# Design review: an antibody Fv against a RelE/ParE family toxin

The target is the RelE/ParE family toxin component of a bacterial toxin-antitoxin system.

Target sequence: MYSLKLHDKVYDDLKVLDKALIVKIFKKLKQIQQSPKIGENLGNKNGMNLSGFKKVYLDKKRVRIVFEVQDSILTIYTIAIGQRDDMEVYKKAFDRL

Starting Fv, numbered sequentially along each chain: VH: QVQLQESGPGLVKPSETLSLTCTVSGFSITSYELHWVRQAPGKGLEWLGVIWNDGGKYYNTPFTSRLTISVDTSKNQFSLKLSSVTAADTAVYYCARSWGRSSFHWGQGTLVTVSS VL: EIVLTQSPDFQSVTPKEKVTITCRASQSVLKALHWYQQKPDQSPKLLIKHASKLESGIPSRFSGSGSGTDFTLTINSLEAEDAATYYCQQNVRTQYTFGQGTKLEIK

Co-folded model of the target and the binder:
Amino acid sequence: MYSLKLHDKVYDDLKVLDKALIVKIFKKLKQIQQSPKIGENLGNKNGMNLSGFKKVYLDKKRVRIVFEVQDSILTIYTIAIGQRDDMEVYKKAFDRL
Amino acid sequence: QVQLQESGPGLVKPSETLSLTCTVSGFSITSYELHWVRQAPGKGLEWLGVIWNDGGKYYNTPFTSRLTISVDTSKNQFSLKLSSVTAADTAVYYCARSWGRSSFHWGQGTLVTVSS
Amino acid sequence: EIVLTQSPDFQSVTPKEKVTITCRASQSVLKALHWYQQKPDQSPKLLIKHASKLESGIPSRFSGSGSGTDFTLTINSLEAEDAATYYCQQNVRTQYTFGQGTKLEIK
Repeated sequence: MYSLKLHDKVYDDLKVLDKALIVKIFKKLKQIQQSPKIGENLGNKNGMNLSGFKKVYLDKKRVRIVFEVQDSILTIYTIAIGQRDDMEVYKKAFDRL
Repeated sequence: QVQLQESGPGLVKPSETLSLTCTVSGFSITSYELHWVRQAPGKGLEWLGVIWNDGGKYYNTPFTSRLTISVDTSKNQFSLKLSSVTAADTAVYYCARSWGRSSFHWGQGTLVTVSS
Repeated sequence: EIVLTQSPDFQSVTPKEKVTITCRASQSVLKALHWYQQKPDQSPKLLIKHASKLESGIPSRFSGSGSGTDFTLTINSLEAEDAATYYCQQNVRTQYTFGQGTKLEIK
């Protein structure tokens, strides 16, 4: 089972969410910790090298979670809400490298 | 132990297609990003393209119309095809792998000469 | 495209001297810049990864520093075997690029 780490900016992502959605998000993070193969691998996104990163959706694709798995650590880089373009979410994660 | 080895013809005629294979051991090609790089005699390193582990590809701009990178997972190999070659394509060709934004792990390199 | 510009292109050096090679990126590559040594008829050999992390088995006379756009490779007390061409590399943003190379020769 992987250790969970949140990027400092992820706390800001969570602050704008209601409590029920935060509970769903942490349930999903626990699933990922148990099976880190869940999610879509990322690679090149508009020239940005996001190799080693994955994404998952929840809440009917209204929530996007971008994370990295390395050295038995699951690091959450971005949690995004709404009908955002996936590319905006990838750029946000890339800027947090 | 991780190893990458290039193979293919050392001599290719102008206007034909240069075709190389990289055979790897010690890792699965589906778990890493795979690259081709070349070096003309006496010149610097030139990155040609990559195939990511999600199947995405990106070819360096000068090569977008001539370059194909492909994988054969059953043989743990990936390949390069470069069409319509000229003498300017004479170089040592390297395959390489990476993970994330890490450094490359390089093959041994193979010289390809484009000559009549 | 991120252009990596090395300086100098060429330097003739005496053993035991301190050698400094720079690499300037046209855009930030954060700390994801790697240094390679290449001798004639050999594949590039990794020296420094992620700007400053010495690769296992590389002599401690090699060091790297920098982040963002300005990076330095230093050889403290050059040895004759360090005569080679040195390249910096980024793979943060396509097109992935190398510096043009710095050739060190022994006087």

All structures and binding effects described here come from computation, not measurement.

## Round 1: VH Ser31Asp + Asp54Asn

If the binder takes on VH Ser31Asp + Asp54Asn, its engagement with the target will likely be enhanced, and the pair becomes the incumbent. VH position 31 makes no lasting contact either way. In CDR-H2, Asn54 still rests against target Asn41, but its hydrogen bond moves from the backbone of target Gly43 to that of Asn41. Elsewhere, VH Arg101 reaches target Phe53 and VL Thr94 engages target Asn44, while VH Gly100 loses its bond to target Asn49. An amide can donate hydrogen bonds where a carboxylate cannot, which may help, though neither change is tested alone.

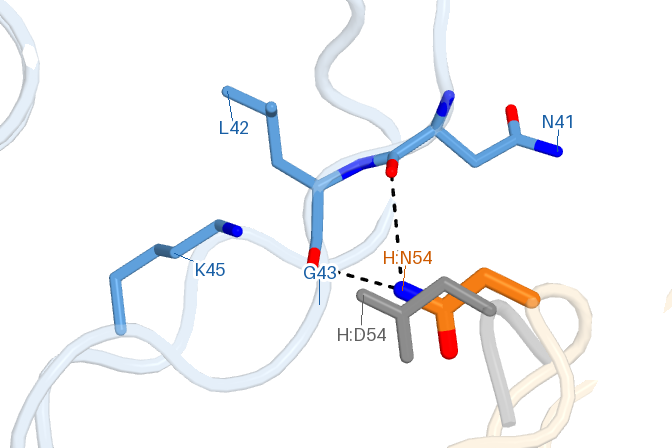
VH Asp54Asn, old side chain gray and new orange, beside target Asn41, Leu42 and Gly43 in blue. Throughout, dashed lines are the polar contacts of just the one model drawn; the text counts only contacts that most of the models share.

## Round 2: VH Asn54Arg + VL Asn91Ser

VH Asn54Arg + VL Asn91Ser: a far worse predicted binder, so the incumbent stays. Beforehand, VH Asn54 bonds to target Asn41, and the VL Asn91 backbone to target Asn49. The variant cannot be placed reliably on the target, leaving no contacts to show which change is responsible.

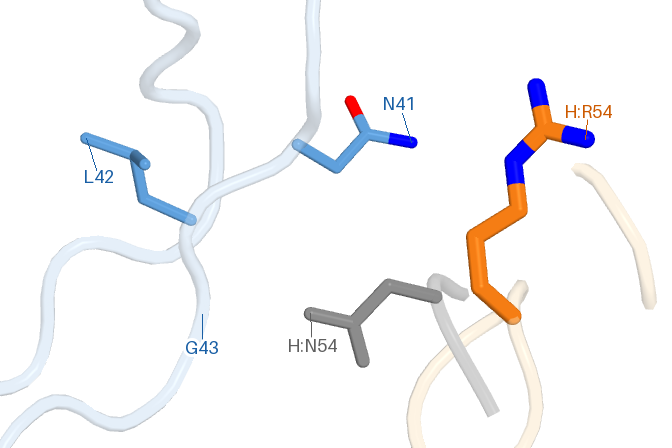
VH Asn54Arg with target Asn41, Leu42 and Gly43.

## Round 3: VH Asn53Phe + Arg101Ser

The predicted effect of VH Asn53Phe + Arg101Ser on binding is strongly negative, and both are dropped. In the incumbent, VH Asn53 touches target Asn41. VH Arg101 forms a salt bridge with target Glu68, bonds to the backbones of Asn49 and Ser51, and lies against Asn49, Phe53 and Leu97. Serine lacks the reach and charge for that role, but with two changes and no dependable pose, the cause stays open.

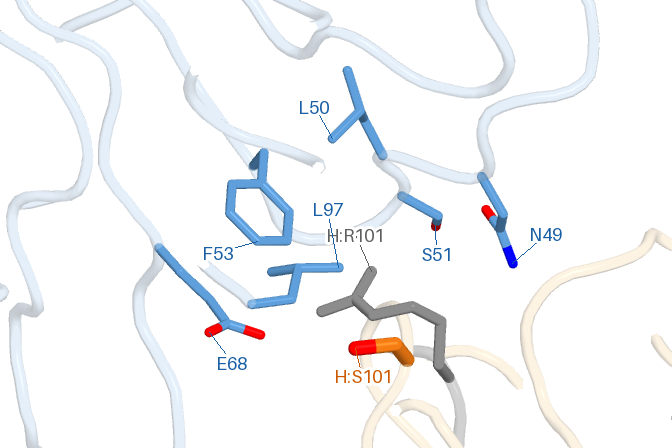
VH Arg101Ser with target Asn49, Ser51, Phe53, Glu68 and Leu97.

## Round 4: VH Asn53His

With VH Asn53His installed, the binder is expected to prove far inferior, and Asn53 stays. This change alone leaves the model without a trustworthy pose. The spot beside target Asn41 may accommodate a small amide more readily than a ring.

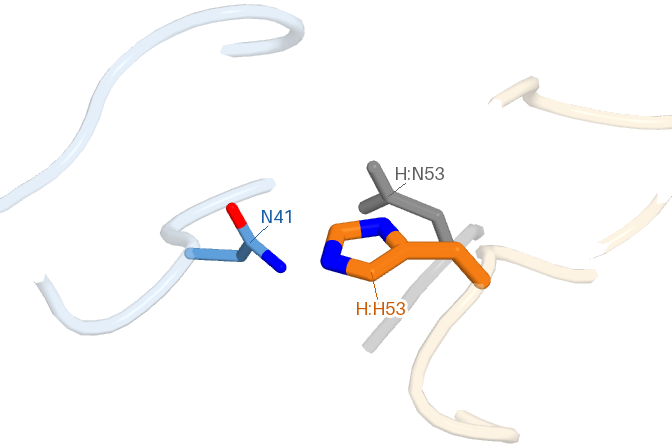
VH Asn53His, laid onto the earlier design's pose, beside target Asn41.

## Round 5: VL Val92Leu

Taking on VL Val92Leu will likely enhance engagement, and this design becomes the incumbent. Both residues sit in CDR-L3 against the target's helical Phe94 and share a main-chain hydrogen bond with target Asn49. The unchanged contacts do not explain the gain, although the longer leucine may cover the aromatic ring better.

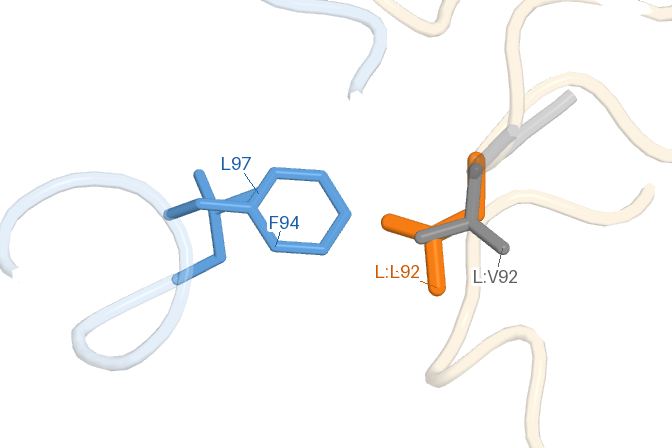
VL Val92Leu with target Phe94 and Leu97.

## Round 6: VH Glu33Arg + VL Thr94Ile

VH Glu33Arg + VL Thr94Ile: a much worse binder in the model, and neither is kept. In the incumbent, VH Glu33 touches target Ser51, while VL Thr94 hydrogen-bonds to target Asn44 and the Gly47 backbone. No reliable complex emerges. Either the bulky charge reversal or the lost hydroxyl could disturb this polar patch.

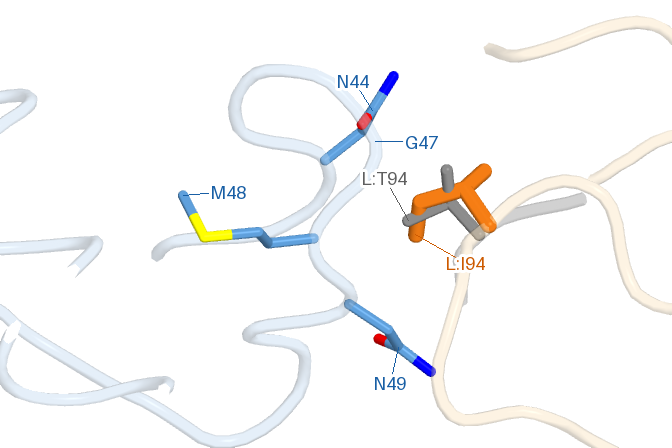
VL Thr94Ile with target Asn44, Gly47, Met48 and Asn49.

## Round 7: VH Asn54Asp + VL Leu92Gln

The computed effect of VH Asn54Asp + VL Leu92Gln is strongly negative, so the incumbent holds. VH Asp54 still touches target Asn41 but lacks the incumbent's bonds to the Asn41 and Leu42 backbones. VL Gln92 stays against target Phe94 but loses the main-chain bond to Asn49. VH Arg101 also gives up its bonds to the target backbone and its contact with Phe53, although VL Arg93 gains a bond to target Gly47. Losing an amide donor and putting a polar group on an aromatic surface could both contribute.

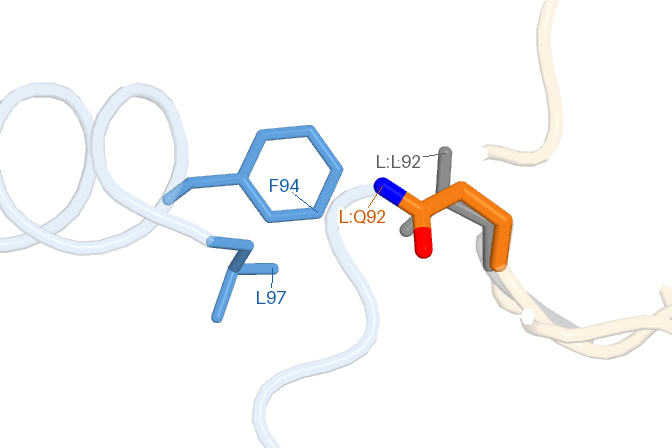
VL Leu92Gln with target Phe94 and Leu97.

## Round 8: VH Arg101Thr

With VH Arg101Thr installed, the binder is predicted to be far inferior, and arginine is retained. Replacing this CDR-H3 residue is enough to leave the pose uncertain. Short, neutral threonine presumably cannot pair with target Glu68 while also holding the Asn49 and Ser51 backbones, a reading that fits the serine of round 3.

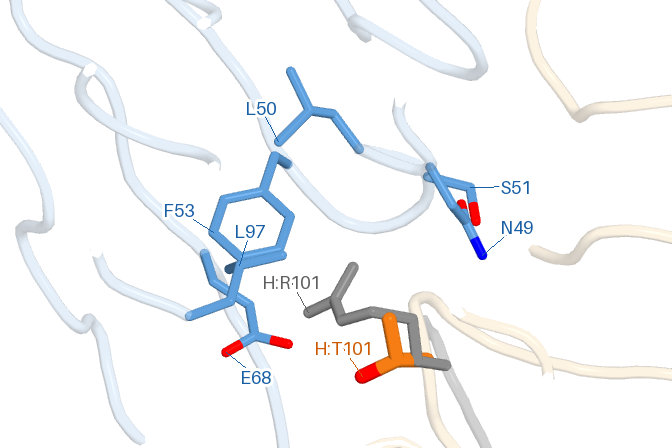
VH Arg101Thr with target Asn49, Ser51, Phe53, Glu68 and Leu97.

## Round 9: VH Asn54Tyr

If the binder takes on VH Asn54Tyr, engagement will likely be roughly preserved, and the incumbent keeps asparagine. Tyrosine maintains contact with target Asn41 and the bond to the Leu42 backbone. It trades the Asn41 backbone bond for packing against Gly43, and the two effects may offset each other.

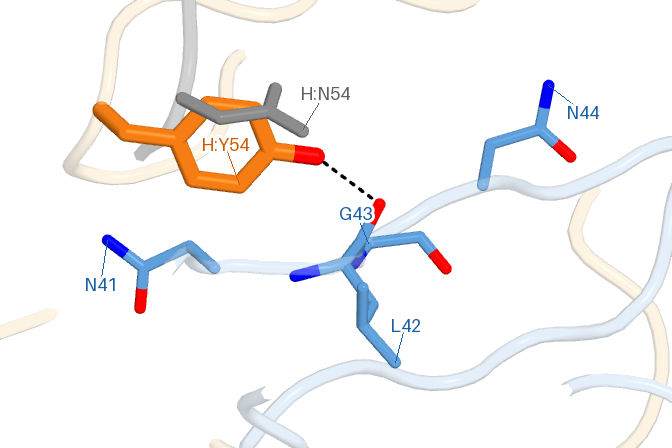
VH Asn54Tyr with target Asn41, Leu42, Gly43 and Asn44.

## Round 10: VL Leu92Asp + Tyr96Phe

VL Leu92Asp + Tyr96Phe: a far poorer predicted binder, which is set aside. One change puts a charge where leucine meets target Phe94. The other removes the hydroxyl from a tyrosine that hydrogen-bonds to target Asn49. The variant has no credible pose, and the two effects cannot be separated.

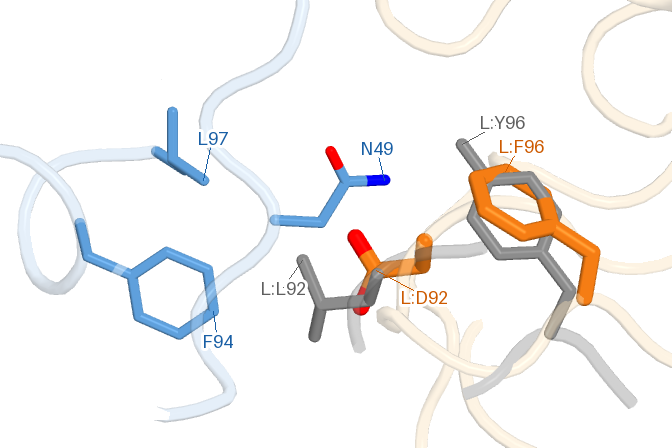
VL Leu92Asp + Tyr96Phe with target Asn49, Phe94 and Leu97.

## Round 11: VH Glu33Asp

The modelled effect of VH Glu33Asp on binding is positive, making this the incumbent. In the previous incumbent, Glu33 of CDR-H1 only leans on target Ser51, whereas Asp33 hydrogen-bonds to it. The VH Gly100 backbone also regains its bond to target Asn49. The shorter acid probably positions its carboxylate better and lets the neighbouring loop settle.

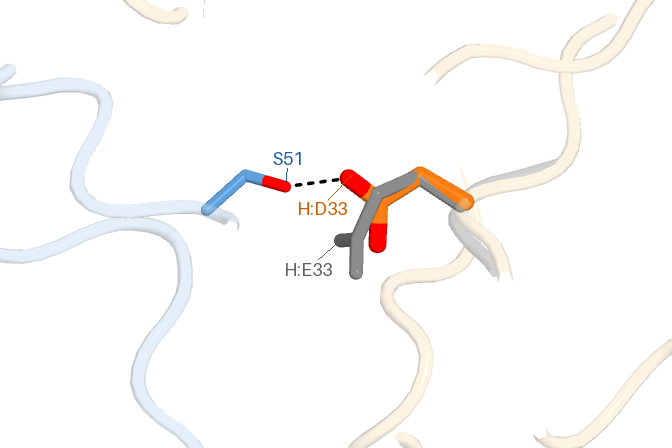
VH Glu33Asp with target Ser51.

## Round 12: VH Thr30Ser

With VH Thr30Ser installed, the binder is expected to prove about equivalent, and the change is not carried forward. Neither residue makes persistent contact from this CDR-H1 position, so the missing methyl group probably matters little.

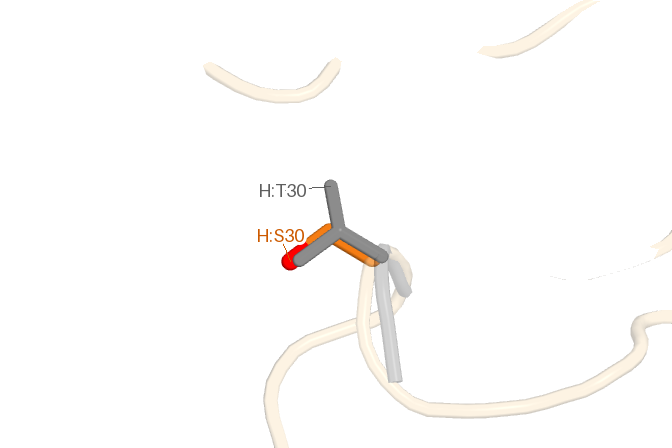
VH Thr30Ser, with no target residue near enough to draw.

## Round 13: VH Asn53Tyr

Adopting VH Asn53Tyr will likely impair engagement, so the incumbent stands. Tyrosine still touches target Asn41 and adds a bond to the target Phe53 backbone. However, VH Trp99 loses its bond to the target Val69 backbone, and VH Arg101 loses contact with target Phe53. A ring here may unsettle CDR-H3, consistent with the poor predictions for the histidine and phenylalanine variants.

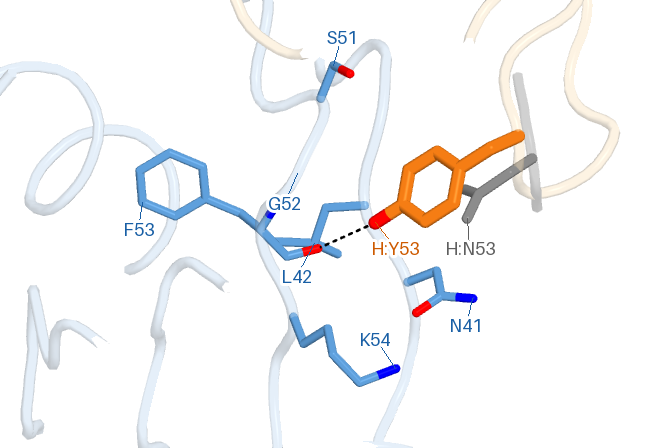
VH Asn53Tyr with target Asn41, Gly52 and Phe53.

## Round 14: VH Gly100Tyr

VH Gly100Tyr: a much weaker binder by prediction, and glycine stays. Tyrosine keeps the main-chain bond to target Ser51, touches Gly52 and Gln70, and bonds to the Val69 backbone. Yet the bond from VH position 100 to target Asn49 disappears, as do those from VH Trp99 to target Val69 and VH Arg101 to target Ser51. The added bulk seems to displace interactions worth more than those it creates.

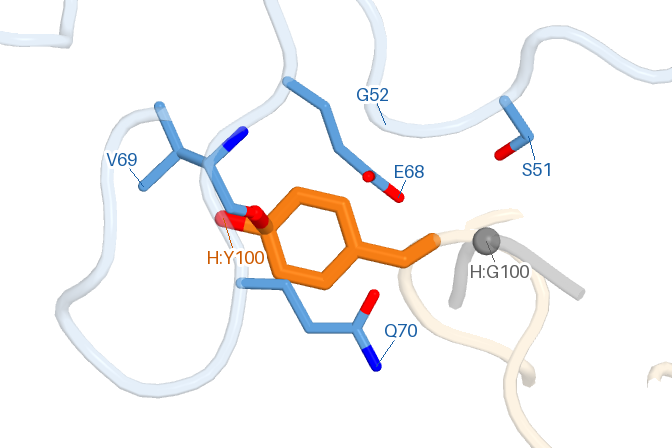
VH Gly100Tyr with target Ser51, Gly52, Val69 and Gln70.

## Round 15: VH Trp52Phe + VL Leu30Lys

The predicted effect of VH Trp52Phe + VL Leu30Lys is positive, and both join the incumbent. The smaller VH Phe52 still covers target Gly43, Asn44 and Ser51, but not Asn49. In CDR-L1, Lys30 keeps leucine's contact with target Leu97 and adds bonds to the Phe94, Asp95 and Leu97 backbones, plausibly because its amine suits the exposed carbonyls at a helix end.

VL Thr94 gains bonds to the target Gly47 and Met48 backbones. Meanwhile, target Asn49 loses its packing with VH Arg101 and VL Thr94 and its bond to VL Tyr96. Neither change can be credited alone.

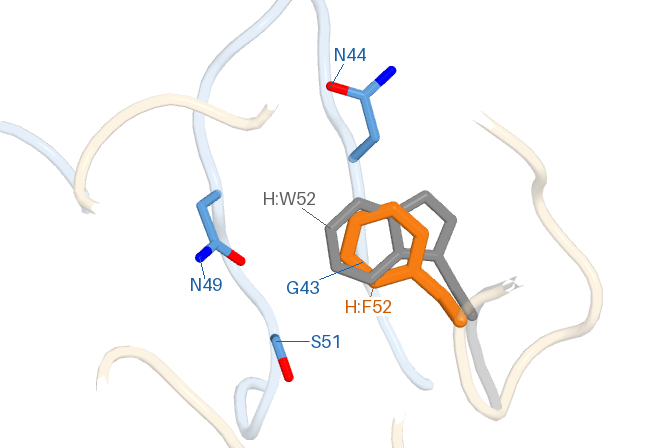
VH Trp52Phe with target Gly43, Asn44, Asn49 and Ser51.

## The best design

The round 15 design is the best overall and is predicted to bind far better than the start. It carries VH Ser31Asp + Glu33Asp + Trp52Phe + Asp54Asn and VL Leu30Lys + Val92Leu, and its interface is modelled with confidence.

Final sequence: VH: QVQLQESGPGLVKPSETLSLTCTVSGFSITDYDLHWVRQAPGKGLEWLGVIFNNGGKYYNTPFTSRLTISVDTSKNQFSLKLSSVTAADTAVYYCARSWGRSSFHWGQGTLVTVSS VL: EIVLTQSPDFQSVTPKEKVTITCRASQSVKKALHWYQQKPDQSPKLLIKHASKLESGIPSRFSGSGSGTDFTLTINSLEAEDAATYYCQQNLRTQYTFGQGTKLEIK

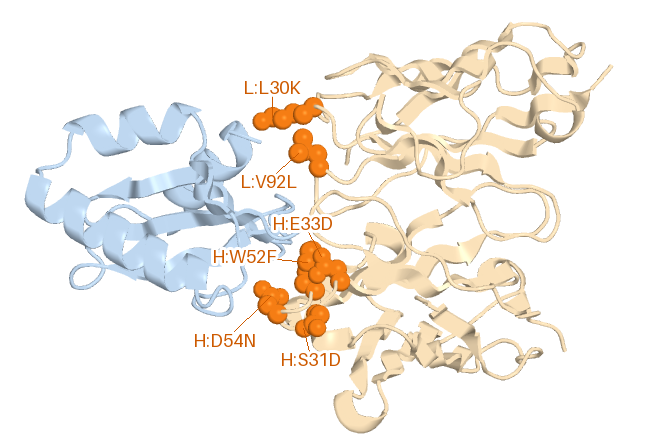
The final complex, target pale blue and binder pale orange, with side chains that differ from the start as orange spheres.

## What this target wants from a binder

The predictions favor a hydrogen-bond network along the target loop from Asn41 to Gly52, centred on Asn49 and Ser51. VH Arg101 anchors it and pairs with target Glu68, supported by glycine at VH 100 and a short acid at VH 33. VH Trp99 and VL Asn91 and Thr94 add contacts, though none is tested alone.

Around that core, the models favor leucine at VL 92 against target Phe94, and asparagine or tyrosine at VH 54. They also favor, as a pair, phenylalanine at VH 52 over the loop and lysine at VL 30 by the target's C-terminus.

They argue against shortening VH Arg101, adding bulk at VH 100 or placing rings at VH 53, even where new contacts appear. Polar residues at VL 92, arginine at VH 33, charge at VH 54 and isoleucine at VL 94 also look unfavorable, but that evidence comes only from paired changes.